The target is a dirigent protein from Betaproteobacteria: MRFINLFTATLMTFFASQAIAESTIVVTHPAIPAPTFLDLGKTGQSIGDIRIWHFPAKADNGGDLMTDWIMTTTGIVENKKIEYRIMNAVFSFGDGTKDQITIQGIGQYSSLKEALDESAVTRRAITGGTGKFANSIGWVETMHLKDGSWKHTLYLK

The starting design is a minibinder of 92 residues: MSIQLKIKAQGKILNKAFRALKRKVDSYQVPYSPESDRLLDQAYDLLELAGPYPDVIPGIPKEGQLPPEEQEKLLAAMERVAKEIIELIARN

This is the structural model for those sequences.
């Protein structure tokens, strides 16, 4: 048992090293446009409110892309003016129909803001892709930069 | 127009101003400051208070609505904060 555990731990370290060989794509865009906002429920902030964006971005691999974002408010902590938003996004490279990366996650947002605070970082799952991104696994780190622009770092496995 | 309907109508105006200020602060068109933070905070609280007011049928039972004398104060505060937000945006 102890020898098997040592052999197993060594083997897992070896596989973990190979599984951690990553590529990255850095996507940038300027300040985001106003979302299409669907105010569902009561006046003001409510569960079910939907924010929708569709805008171009650039990747450090030289590609132009469109990105589409849907955020739904799923929870509100009223006394703290904090809300939870589930985000679904797609990065559509090139002509937009072949090579896509899909992203999902939940974030905690100030109800006093449309987007993340300056220098805040969120992590979201890469849930898959199409074309050359088929079988994509990984995560995205999103940062709102001081100059108002945005950086999304895609860590692909 | 009844005071309840005025509160609902002003709530739509205040909500648009609230969302516009959030976006402009996010894009650094309006500076993040104690003034913008205060106005966002006040707008949020006023919109919470306006939530119980009906869209369509005045006079329906008013669970969560303020007493009548406080309704005028709510409406006046909502008007004041919306105007302050609009003025802040305009001067930036």

The site consists mostly of loops. The binder's first helix lies against target residues Ala34, Phe37, Asp39 and the stretch from Ser111 to Ala115, while its second helix meets target Lys42, Lys81 and Leu112. All structures here are predicted, and every statement about binding is inferred from them without any measurement. Each candidate is made from, and compared with, the best design so far, called the parent.

What does K22Q do to a first-helix lysine that lies along target Leu112, Lys113 and Glu114, forms a salt bridge with Glu114 and hydrogen-bonds to the Ser111 backbone?

Predicted binding is about the same, and the parent stays. The candidate cannot be placed reliably on the target, so its contacts are unknown. Lys22 also sits near the target's positive Arg51, so losing the charge might remove both an attraction and a repulsion.

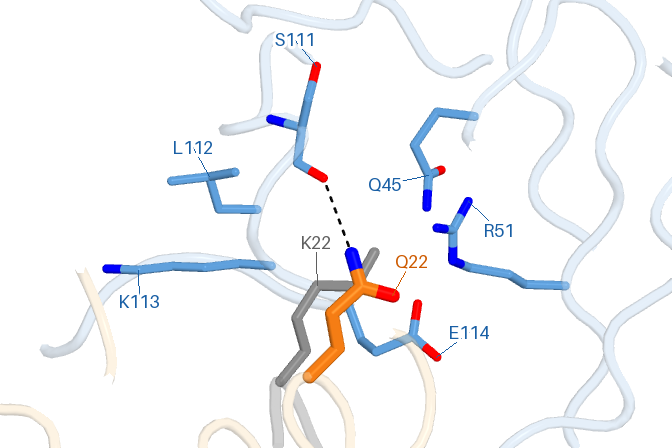
K22Q is shown near target Arg51, Ser111 and Glu114, with the old side chain gray, the new one orange and target residues blue. The close-ups each come from a single predicted structure, whose polar contacts are dashed; some don't hold up in repeat predictions, and the text doesn't count them.

What about R19V, one helical turn away, where the binder's arginine rests on target Phe37?

This edit is expected to reduce affinity. The model settles on no dependable arrangement of the two proteins, leaving no contacts to explain the decline.

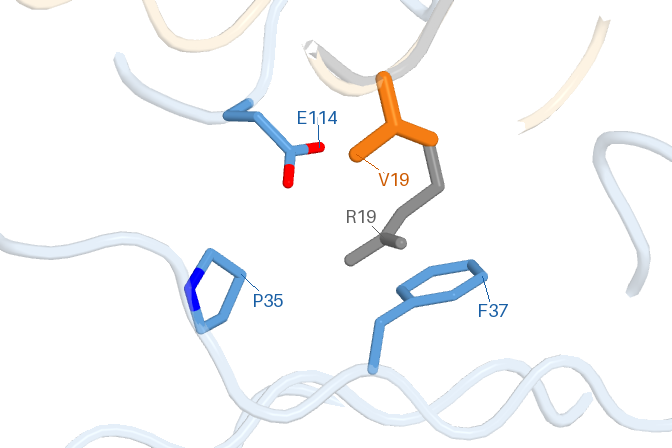
R19V is overlaid on the parent's pose, beside target Pro35, Phe37 and Glu114.

How does L5Q + K22Q fare, combining the edit beside target Glu114 with one at a first-helix leucine that has no consistent target contact?

Computed binding goes down, and the placement is again uncertain. Since K22Q alone makes little difference, suspicion falls on L5Q or the combination. A polar residue at position 5 may support the binder's own fold less well.

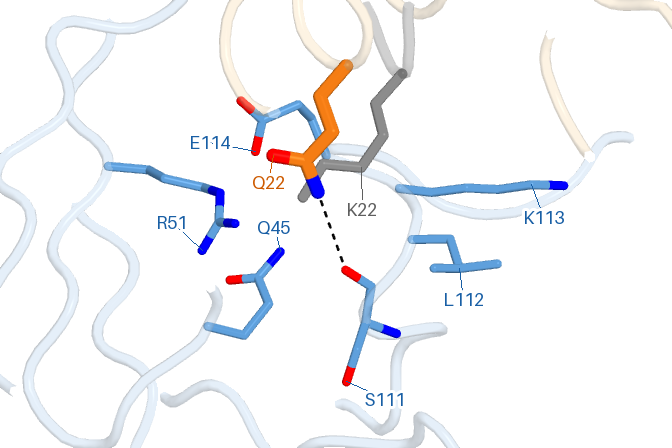
The K22Q edit of this pair appears with target Arg51 and Ser111 through Glu114.

What follows from P54D, at a second-helix proline that makes no lasting contact with the target?

Predicted binding is far stronger, and this candidate becomes the parent. Asp54 sits against target Lys42 and Thr43, hydrogen-bonding to both the backbone and side chain of Thr43. Binder Leu47 shifts from target Gly44 to Thr43, while binder Phe18 and Tyr44 leave target Gln45. A short carboxylate probably suits this loop because it can accept both hydrogen bonds close to a positive lysine.

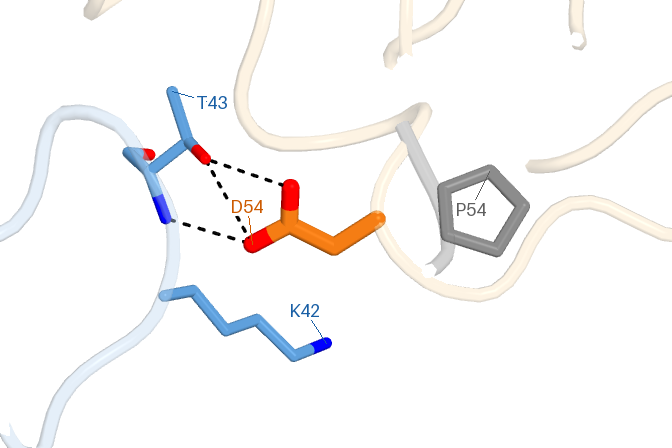
P54D is shown with target Lys42 and Thr43.

What happens when G51I puts a branched side chain on the second helix, where glycine only grazes target Thr43?

The modelled interface deteriorates. Ile51 reaches target Gly44 and Gln45, and target Thr43 gains contact with binder Asn15 but loses binder Leu47. The added bulk may disturb how the helix sits on this loop.

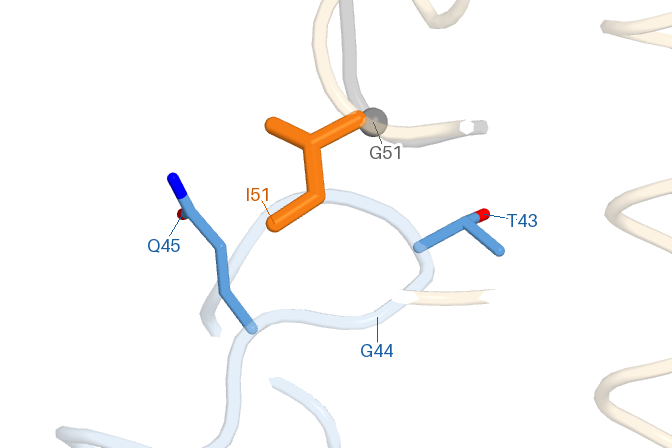
G51I is drawn beside target Thr43, Gly44 and Gln45.

How does R23E + A50S compare, given that first-helix Arg23 touches target Ala34 and Glu114, and second-helix Ala50 just brushes target Thr43?

Computed binding goes down sharply. Glu23 keeps the same neighbours but brings a negative charge next to Glu114, and Ser50 finds no regular partner. Repulsion is a plausible cause, although neither edit is tested alone.

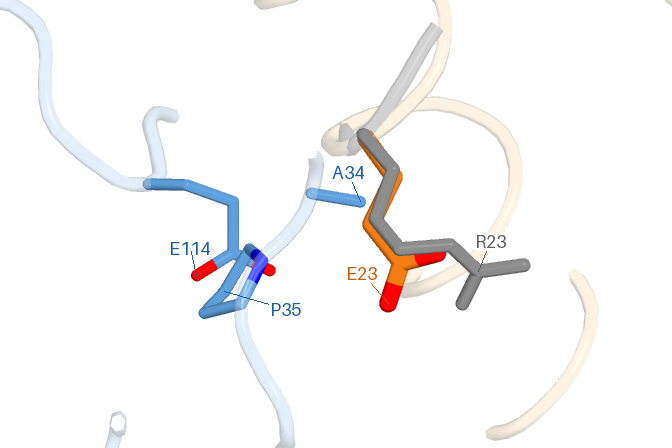
R23E appears with target Ala34, Pro35 and Glu114.

What comes of L40V + D54E in the second helix, shortening the leucine on target Leu112 and lengthening the aspartate on target Lys42 and Thr43?

Predicted binding is much weaker. Both new residues keep their partners, including the hydrogen bonds to Thr43. Elsewhere, binder Phe18 moves from target Leu112 to Gln45, and binder Asn15 picks up target Thr43 and the Gly44 backbone. The altered lengths may seat the binder differently, but the two effects cannot be separated.

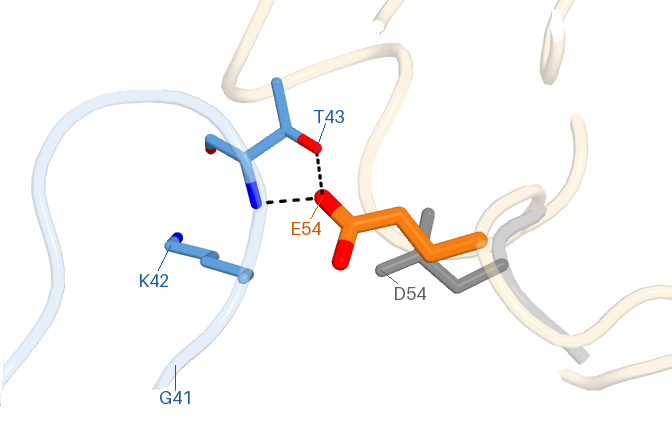
D54E is shown alongside target Gly41, Lys42 and Thr43.

What is the effect of D26S, late in the first helix, where aspartate touches target Glu114 and hydrogen-bonds to the Ala115 backbone?

It is expected to enhance affinity, and the candidate becomes the parent. Ser26 stays against Glu114 without the backbone bond. Binder Tyr28 now reaches target Ala31 and binder Tyr32 hydrogen-bonds to target Lys113, while binder Arg23 leaves Glu114. Removing a negative charge beside that glutamate probably outweighs the lost bond.

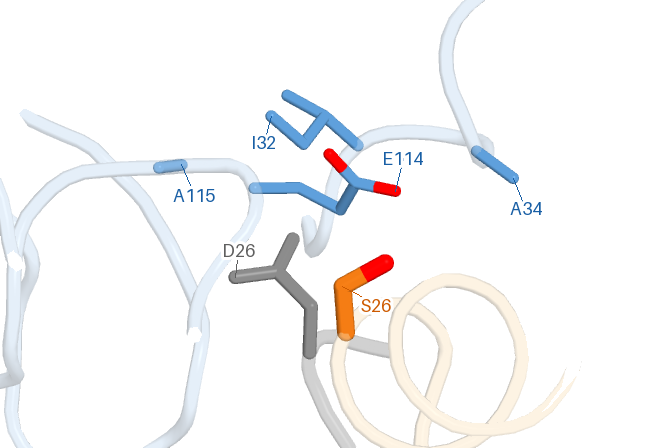
D26S is drawn with target Ala34, Glu114 and Ala115.

And R23M, which swaps the binder arginine on target Ala34 for a long, uncharged side chain?

Computed binding goes down. Met23 touches target Ala34, Pro35 and Glu114, but the hydrogen bond from binder Tyr32 to target Lys113 disappears. The extra packing brings no net benefit, and the contacts do not clearly say why.

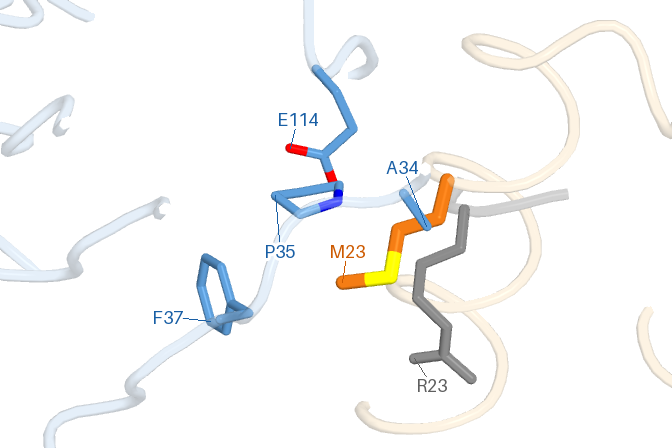
R23M appears among target Ala34, Pro35, Phe37 and Glu114.

How does the design respond to L47F, at the second-helix leucine that leans on target Thr43?

The modelled interface deteriorates badly. Phe47 covers target Thr43 and Gly44, and binder Asn15 gains contacts with both, but binder Asp54 no longer packs against Thr43. The larger ring may push this loop out of its fit with the aspartate.

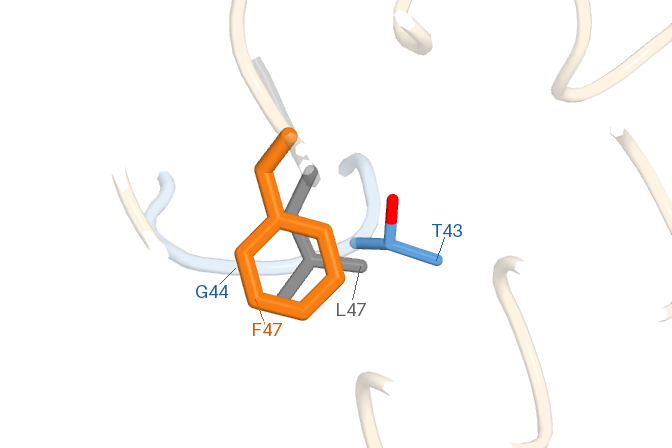
L47F is shown next to target Thr43 and Gly44.

What if D54L puts a hydrophobic residue in place of the binder aspartate that touches target Lys42 and hydrogen-bonds to Thr43?

The edit is expected to reduce affinity greatly. Leu54 still touches Thr43, but the hydrogen bonds and the Lys42 contact are gone, and binder Leu47 loses Thr43 too. Leucine branches much as aspartate does, which suggests that polar chemistry is what counts here.

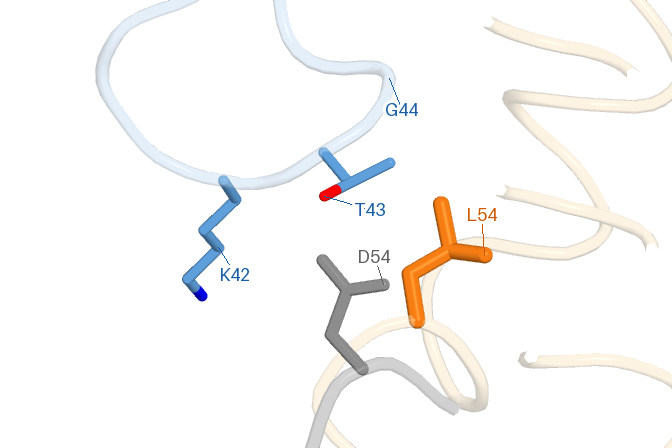
D54L is drawn with target Lys42, Thr43 and Gly44.

What about D54N, which puts a neutral amide of similar size at that same spot against target Lys42 and Thr43?

Predicted binding is weaker. Asn54 retains only the hydrogen bond to the Thr43 backbone. Binder Asn15 replaces Leu47 against that threonine, and binder Tyr32 loses its bond to target Lys113. With one accepting oxygen and no charge, the amide seems to do only part of the carboxylate's job.

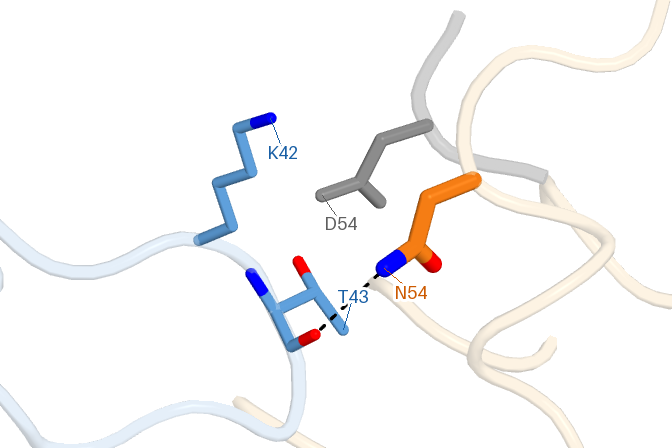
D54N appears beside target Lys42 and Thr43.

Where does R23A + Y32K lead, trimming the arginine on target Ala34 and replacing the loop tyrosine that touches and hydrogen-bonds to target Lys113?

The modelled interface improves, and both edits pass into the parent. Ala23 only skims target Ala34 and Glu114, while Lys32 lies near the like charge of Lys113. These contacts do not explain the gain, and neither edit can be credited separately.

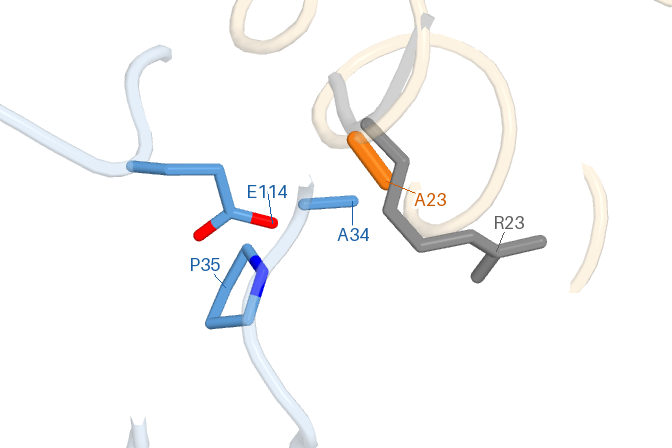
R23A is shown with target Ala34, Pro35 and Glu114.

What does Y44F do by removing the hydroxyl from a second-helix tyrosine set against target Lys81, Ser111 and Leu112?

Computed binding goes down. Phe44 keeps those neighbours and adds target Gln45, so lost packing is not the evident cause. The hydroxyl may suit these partly polar surroundings, though no specific hydrogen bond to the target is seen.

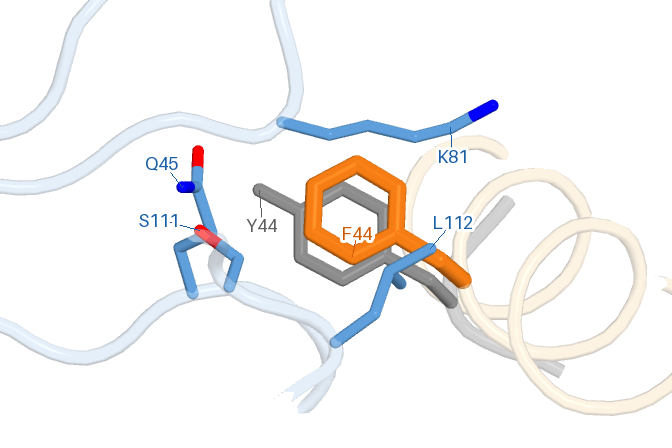
Y44F is drawn among target Gln45, Lys81, Ser111 and Leu112.

How does R19T fare, placing a small polar residue where the binder's arginine lies on target Phe37?

Predicted binding is essentially unchanged, so the parent keeps Arg19. Thr19 still touches Phe37, although binder Lys22 loses its bond to the target's Ser111 backbone. The Phe37 contact apparently needs no positive charge. The similarly shaped valine belongs to a candidate with a different parent, so the two are not directly comparable.

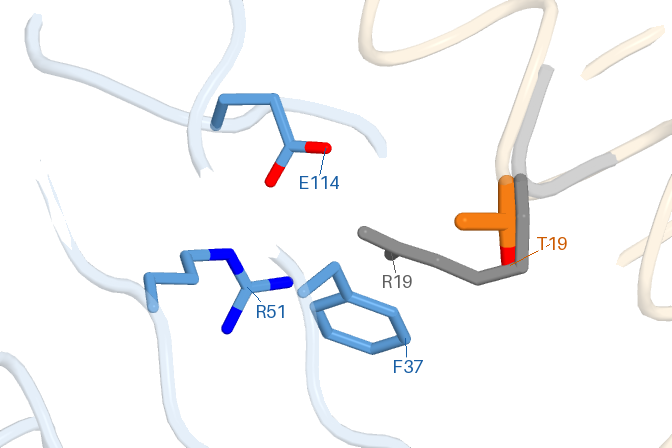
R19T appears near target Phe37, Arg51 and Glu114.

What happens with Y28G, at a binder loop tyrosine that rests on target Ala31 and Gly148 and hydrogen-bonds to target Glu118 and His144?

The modelled interface deteriorates. Gly28 has no persistent contact with the target. The likely cost is the loss of both ring packing and hydrogen bonds, perhaps along with a floppier loop.

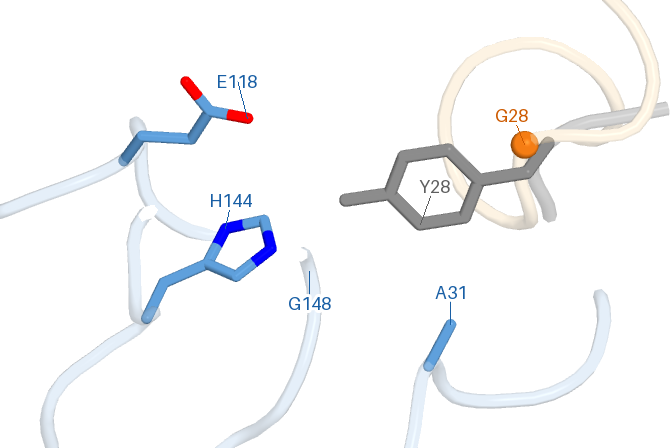
Y28G is shown with target Ala31, Glu118, His144 and Gly148.

Which candidate is best overall?

It carries R23A + D26S + Y32K + P54D, and its predicted binding is far stronger than the starting design's, with a confidently modelled interface. Its sequence is: MSIQLKIKAQGKILNKAFRALKAKVSSYQVPKSPESDRLLDQAYDLLELAGPYDDVIPGIPKEGQLPPEEQEKLLAAMERVAKEIIELIARN

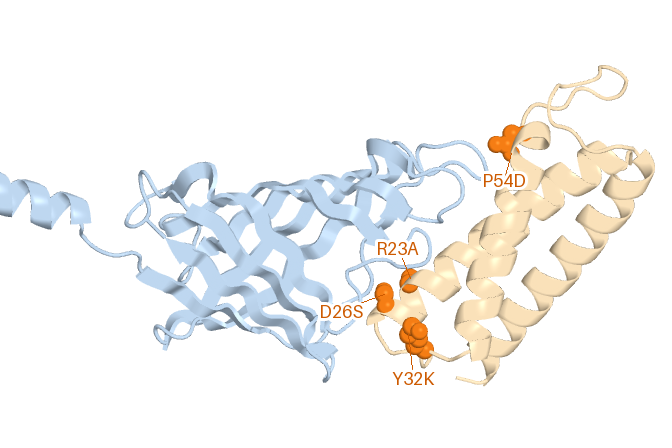
The final complex has the target in pale blue and the binder in pale orange, with side chains that differ from the start as orange spheres.

What does this target want from a binder?

The predictions favor, above all, aspartate at binder position 54, touching target Lys42 and hydrogen-bonded to Thr43. They also favor a small, neutral serine at 26 beside target Glu114, and tyrosines at 28 and 44, the first reaching target Glu118 and His144 and the second lying on target Lys81 and Leu112. Binder Ala23 and Lys32 are supported only as a pair.

The rest of the modelled interface includes binder Phe18, Lys22 and Leu40 around target Leu112, salt bridges from binder Asp41 and Asp45 to target Lys81, and a hydrogen bond from binder Asn15 to target Asp39, though most of these are never tested singly. Arginine or threonine at binder position 19 serves against target Phe37.

The predictions disfavor extra bulk at binder positions 47 and 51, where leucine and glycine fare better, as well as leucine or asparagine at 54 and methionine at 23. Glutamate at 23 or 54 is also suspect, on the evidence of paired edits. Across these candidates, a side chain's size and polarity appear to matter more than how many target residues it touches.